Biochemist: A phenylalanine stands out in this site, on a strand beside a helix, with loops nearby. It belongs to our target, a YraN family protein from Sessilibacter corallicola.

The target sequence is: MIDGKSAEAYALDYLCTQKLVFVEKNYRCRGGEIDLIMLDDSDLVFIEVKFRSYSGYGTAAEMVSVAKQRKIIHATQVFLANHTKYANFNCRFDVFAIEGKQKETMNVSWIKNAFLS

The starting design, a 69-residue minibinder, is: SEREALRKRREQTKGQVAMFRRMLEKLREWREEAGGEERREIEEMIEAIEAQIESKERALEESGEELRQ

Computed backbone of the complex, before any changes:
């Protein structure tokens, strides 16, 4: 059964099979957080992982809330200020949406450039 | 070459400035609807990002002169 922590682990595994390189997970600062940070070639990718069970709601790929986008923006600028090796990297924001409770029946949507594009 | 590496870094920096400007657009929009502590937090974020843009644009100006030499 998938919960929030295993959803992040699943996303990391999936993205690694897609040739992305791990940088950081669960990055936190005051007023901000980022679920997953990875490299896609020379792009630094900030990833929001969304998980939903089969409960009749709409797709998990729908909207990152304004409040969440603000937290991600804040954490991104803090991360870049504190990690000067990435100071000149291109950056993008993706959503990794997981629907379902079991790996064999899960639907995965990886939405590149989901916001701030 | 060193010149090619410098050109690539400049393009990457321009990309980051563009992203920061899109962040500013969103933050300024959200500031219009915010009050109290929330508004103050947004204003601090704007100031921080504006400072980073200024620094990066100065670096672009300097490296542009270097490439012309």
């Amino acid at each position: 059964m998938i919960d929030g922590k295993s959803a992040e682990a699943y996303a990391l595994d999936y993205l690694c099979t897609q040739k992305l390189v791990f940088v950081e997970k669960n990055y936190r600062c005051r007023g901000g957080e980022i679920d997953l940070i990875m490299l896609d070639d020379s792009d630094l990718v900030f990833i929001e992982v969304k998980f939903r069970s089969y409960s009749g709601y709409g797709t998990a790929a729908e909207m990152v809330s304004v409040a969440k986008q603000r937290k991600i923006i804040h954490a991104t600028q803090v991360f870049l200020a504190n990690h000067t090796k990435y100071a000149n990297f291109n950056c993008r924001f993706d959503v990794f949406a997981i629907e379902g409770k079991q790996k064999e029946t899960m639907n995965v949507s990886w939405i590149k450039n989901a916001f701030l594009s | 070459s060193e010149r090619e590496a410098l050109r690539k870094r400049r393009e990457q920096t321009k990309g980051q400035v563009a992203m920061f400007r899109r962040m500013l657009e969103k933050l300024r929009e959200w500031r219009e609807e915010a009050g109290g502590e929330e508004r103050r937090e947004i204003e601090e974020m704007i100031e921080a990002i504006e400072a980073q843009i200024e620094s990066k644009e100065r670096a672009l100006e300097e490296s542009g002169e270097e490439l012309r030499q």

How do they meet?

Structural biologist: That phenylalanine is target F93. Two binder helices cover it, the target helix from V66 to A81, and the loop from Y86 to N90. All structures and binding effects here are inferred by computation, not observed.

Biochemist: The first step is M19F, in the binder's first helix, where methionine rests against target C91 and F93. What happens?

Structural biologist: The modelled interface improves. F19 keeps those partners and adds target T76 and L116, so the broader ring probably covers this largely nonpolar patch more fully. This becomes the working design.

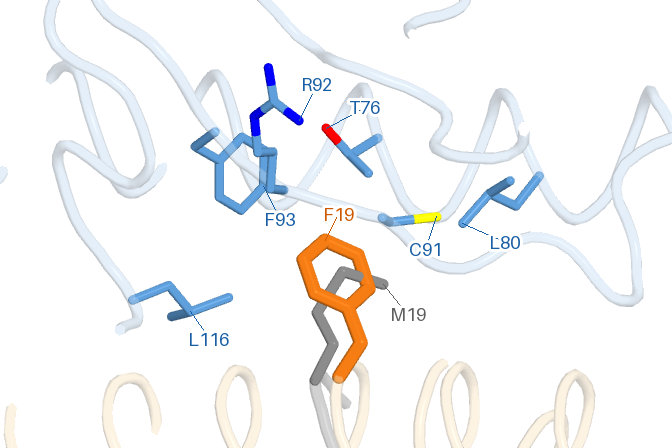
Close-up of M19F with target T76, L80, C91, R92, F93 and L116, showing the old side chain in gray, the new one in orange and target residues in blue. Throughout, dashed lines are the polar contacts of just the one model drawn; some don't hold up in repeat predictions, and the text doesn't count them.

Biochemist: One turn along, binder M23 lies against target I73, T76 and F93. What does M23R do?

Structural biologist: It is predicted to destabilize the complex severely. The binder can no longer be placed reliably, so there are no new contacts to trust. Burying a charge among these side chains is probably costly. M23 stays.

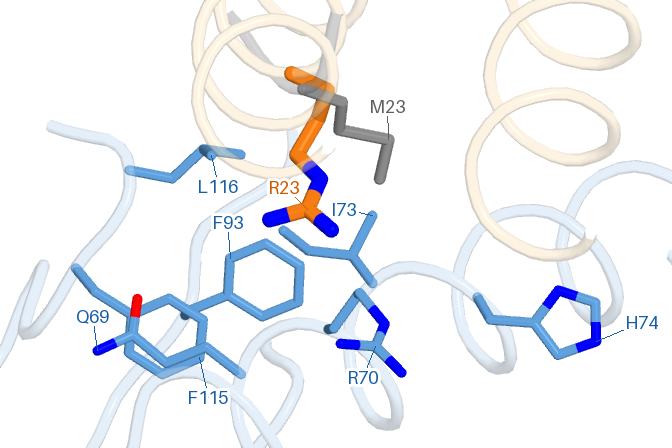
M23R laid onto the earlier design's pose, with target Q69, R70, I73, H74, F93, F115 and L116.

Biochemist: And F20L? That first-helix ring leans on target L80.

Structural biologist: Predicted affinity is essentially unchanged. Leucine only grazes L80. Meanwhile binder Q16 gains target L80 and C91, F19 gains R92, and M23 loses F93. These shifts may offset one another. The working design keeps F20.

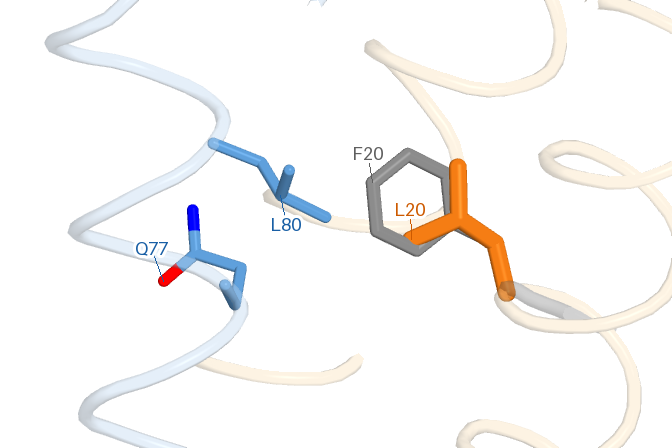
Close-up of F20L with target Q77 and L80.

Biochemist: In the second helix, binder E38 forms a salt bridge with target R70. How does E38K fare?

Structural biologist: The modelled interface is about as good as before. Lysine still lies along R70, now with like charges close together. Binder E41 also pairs with R70, which might cushion the change. E38 is retained.

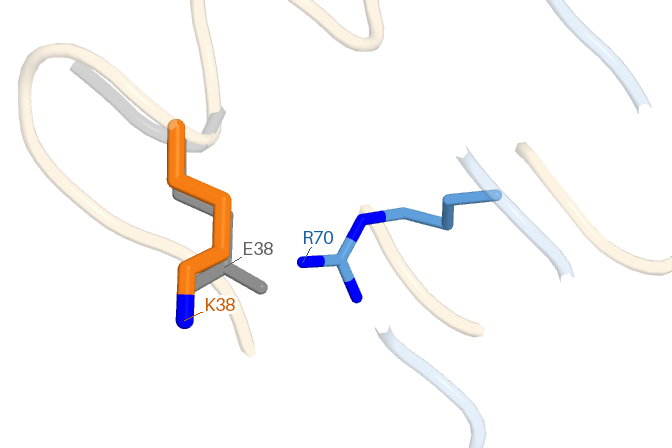
Close-up of E38K with target R70.

Biochemist: Binder G15, in the first helix, just brushes target N90. What about G15A?

Structural biologist: It is predicted to leave the complex about equally stable. Alanine's contact with N90 is just as faint, so the methyl group seems to add little. The glycine remains.

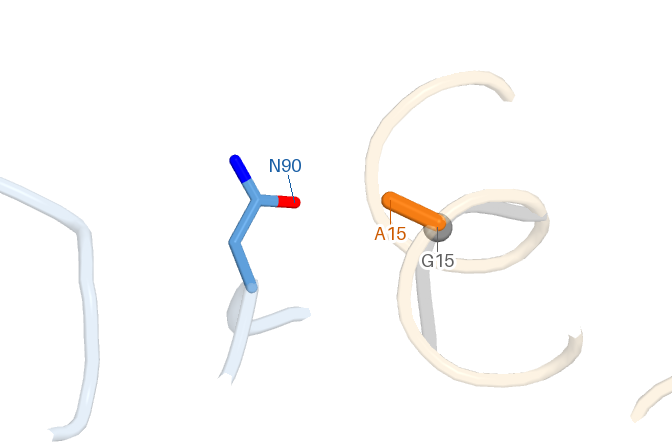
Close-up of G15A with target N90.

Biochemist: A turn earlier, binder Q12 sits against N88 in the target's loop. What follows from Q12G?

Structural biologist: Predicted affinity increases greatly. G12 only skims target N88, F89 and N90, but binder R9 now meets N88, and Q16 reaches target L80 and C91. Binder T13 loses its hydrogen bond to N88. Glycine usually costs helix stability, yet removing this side chain may let the helix settle better against the loop. Q12G joins M19F in the working design.

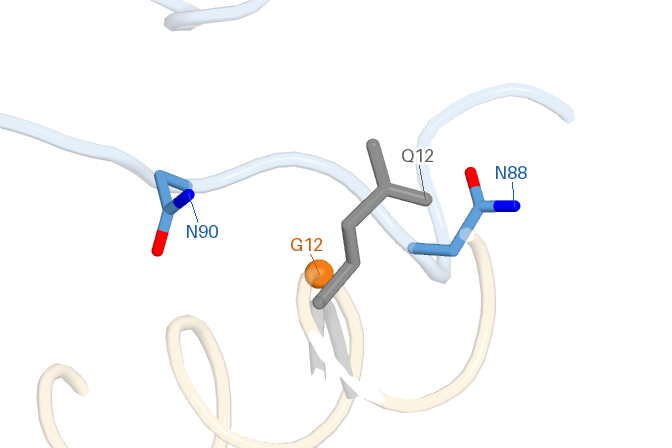
Close-up of Q12G with target N88 and N90.

Biochemist: Binder F19 now touches target T76, C91, R92, F93 and L116. How does F19H compare?

Structural biologist: The modelled interface deteriorates. Histidine holds on to C91, R92 and F93 but loses T76 and L116, which methionine also missed. The patch seems to prefer a large nonpolar ring to a smaller polar one, so F19 stays.

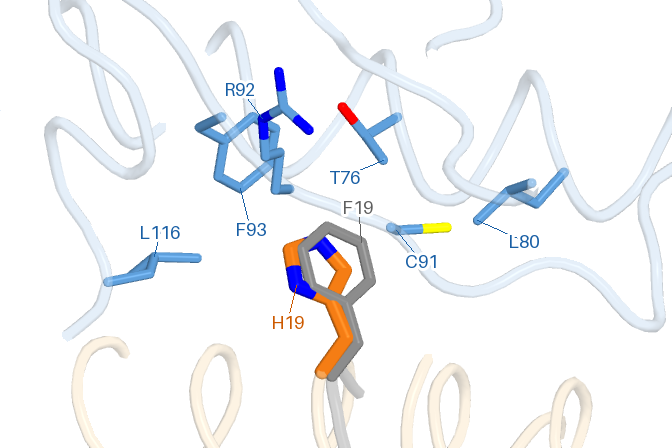
Close-up of F19H with target T76, L80, C91, R92, F93 and L116.

Biochemist: Next is K56W, in the second helix. The lysine hydrogen-bonds to the backbone of target A87.

Structural biologist: There is a large decrease in predicted affinity. Tryptophan finds no lasting partner on the target. Binder F19 gains L80 but loses R92, while R9 loses N88 and Q16 loses C91. The slender lysine probably tethers the loop in a way the bulky ring cannot. K56 is kept.

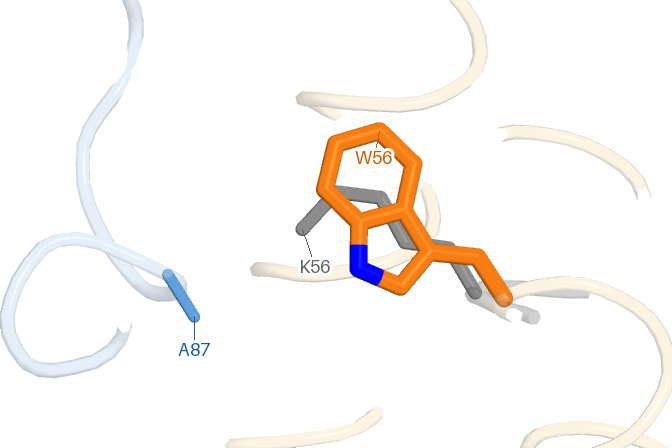
Close-up of K56W with target A87.

Biochemist: What about E38K again, now with G12 present? The glutamate still has its salt bridge to target R70.

Structural biologist: Predicted affinity holds roughly level. K38 again brings positive charge beside R70, and this time binder E41 loses its salt bridge too. That weakens the cushioning explanation. Perhaps these pairs contribute little overall, as is common for solvent-exposed salt bridges. The change is not adopted.

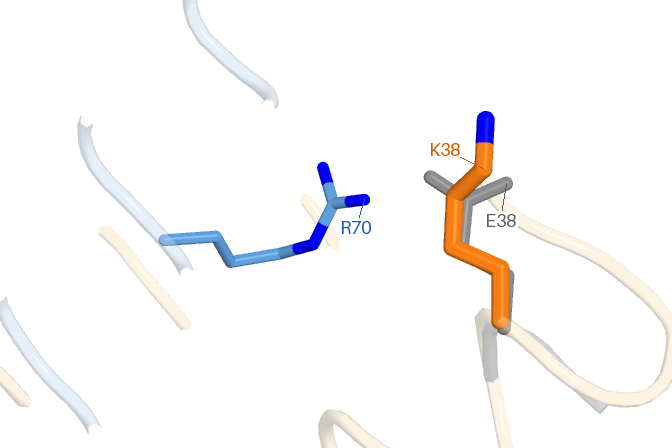
Close-up of E38K with target R70.

Biochemist: Binder R22, in the first helix, lies against target L116 and hydrogen-bonds to its backbone. What does R22Q bring?

Structural biologist: No real shift in the modelled interface. Glutamine preserves both interactions, although binder Q16 loses its side contact with A87 and M23 loses L116. A positive charge appears unnecessary here. The working design still has R22.

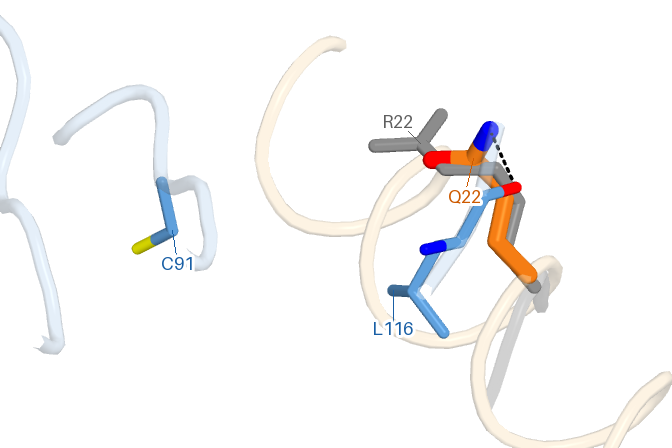
Close-up of R22Q with target C91 and L116.

Biochemist: And M23F? In the working design, that methionine touches target I73, T76, F93 and L116.

Structural biologist: The change is predicted to destabilize the complex. The ring keeps the same partners and binder F19 gains target F46, but R22 no longer rests against L116 and Q52 loses target A81. A rigid ring may nudge the helices out of place. Taken with the arginine result, this suggests the position needs flexibility as well as nonpolar character. Methionine remains.

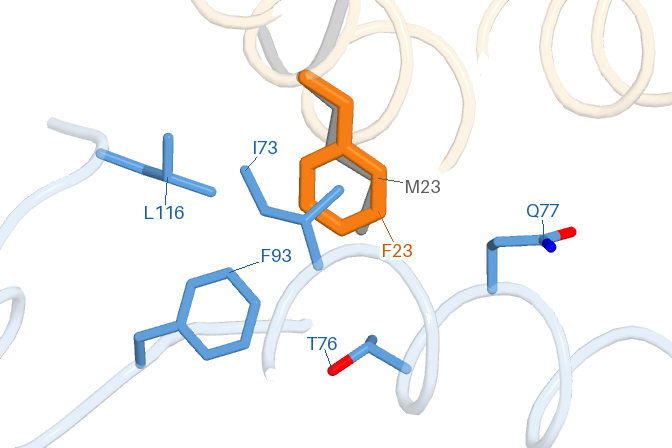
Close-up of M23F with target I73, T76, Q77, F93 and L116.

Biochemist: How about R22K, where the arginine has its side contact and backbone hydrogen bond with target L116?

Structural biologist: Predicted affinity hardly moves. Lysine lies against L116 without the hydrogen bond, so that bond looks dispensable too. The contact with L116 is what all three side chains share. R22 is left in place.

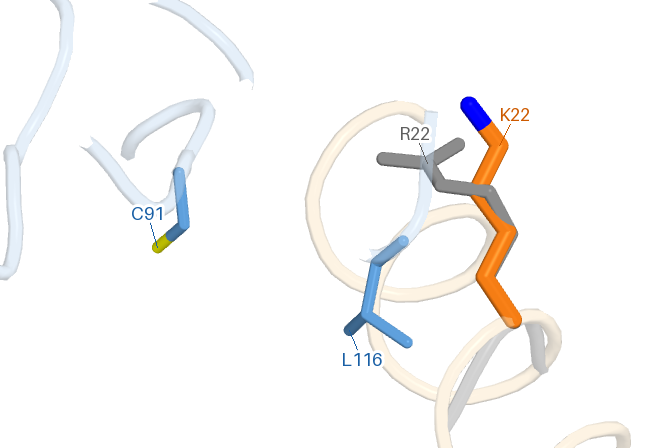
Close-up of R22K with target C91 and L116.

Biochemist: Binder I49, in the second helix, rests on target Q77. What is the effect of I49R?

Structural biologist: Predicted affinity decreases. Arginine keeps the contact and adds a hydrogen bond to Q77. Elsewhere, binder T13 regains its bond to N88, R22 meets S117 and M23 meets Q77, while Q16 loses side contacts with L80 and A87, and E41 loses its salt bridge. The contacts give no clear cause, though a long charged side chain may fit less well and be costly to strip of water. I49 stays.

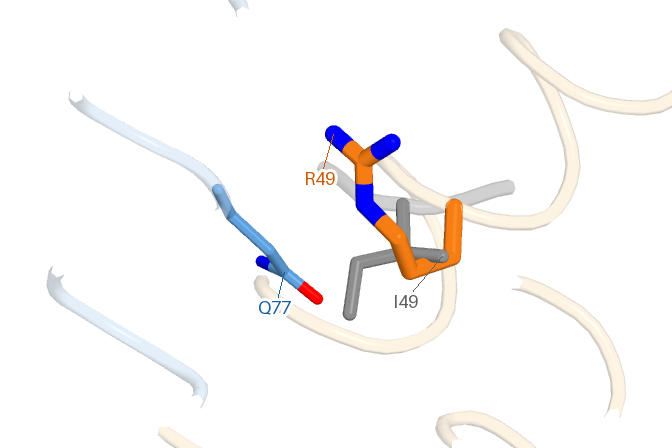
Close-up of I49R with target Q77.

Biochemist: Early in the first helix, binder R9 lies against target N88. What happens with R9H?

Structural biologist: The modelled interface neither improves nor deteriorates appreciably. Histidine also meets N88, which suggests that arginine's length and charge are not required. The change is not carried forward.

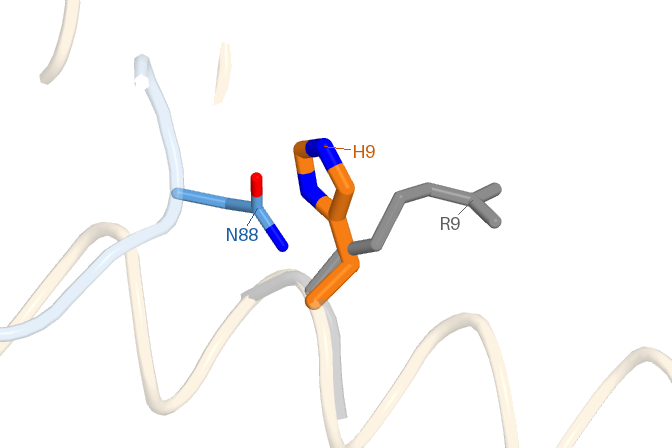
Close-up of R9H with target N88.

Biochemist: And M45L, in the second helix? The methionine contacts target H74.

Structural biologist: The complex is predicted to be about as stable as before. Leucine touches both H74 and Q77, but the added contact brings no evident benefit. Either nonpolar side chain seems adequate, and M45 is retained.

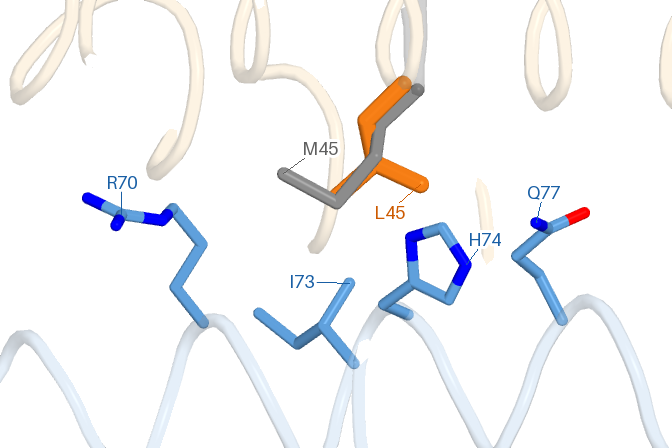
Close-up of M45L with target R70, I73, H74 and Q77.

Biochemist: What does R9L do to the binder arginine's contact with target N88?

Structural biologist: Predicted affinity is much the same. Leucine rests against N88, as arginine and histidine do, so this position at the edge of the interface appears indifferent to polarity. R9 remains.

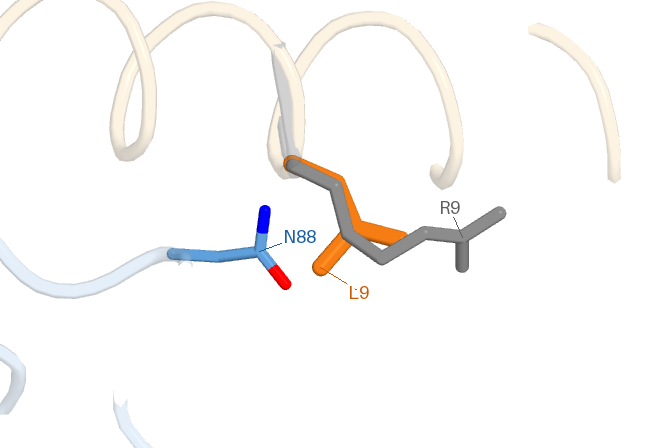
Close-up of R9L with target N88.

Biochemist: Which design comes out best overall?

Structural biologist: The one carrying M19F and Q12G. Its predicted affinity is far higher than the starting design's, and its interface is modelled with confidence, though whether it really binds is unknown.

Its sequence is: SEREALRKRREGTKGQVAFFRRMLEKLREWREEAGGEERREIEEMIEAIEAQIESKERALEESGEELRQ

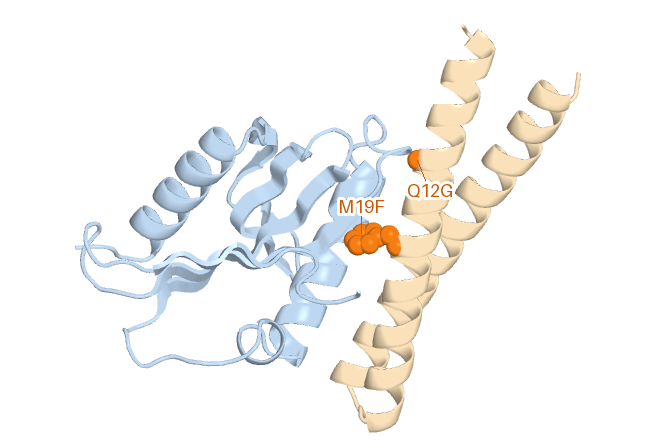
The whole final complex, with the target in pale blue, the binder in pale orange and the side chains that differ from the start as orange spheres.

Biochemist: So what does this target want from a binder?

Structural biologist: The predictions favor a nonpolar center over target F93, with a large ring at binder position 19 and a flexible methionine at 23. At the target's loop, they favor glycine over glutamine at binder position 12, and a lysine at 56 that can hydrogen-bond to the A87 backbone. Isoleucine suits position 49, against target Q77.

Binder Q16 bonds to the loop's backbone, Q52 bonds to Q77, and W30 covers target V66, Q69, R70 and I73, but none of them is varied, so their importance is untested. Binder positions 9, 15, 20, 22, 38 and 45 tolerate the changes tried, including charge reversal beside R70.

The predictions argue against a polar ring at 19, a charge or rigid ring at 23, arginine at 49 and tryptophan at 56. Overall, they favor good fit over the nonpolar patch and room for the loop, and an extra contact or hydrogen bond is no guarantee of a gain.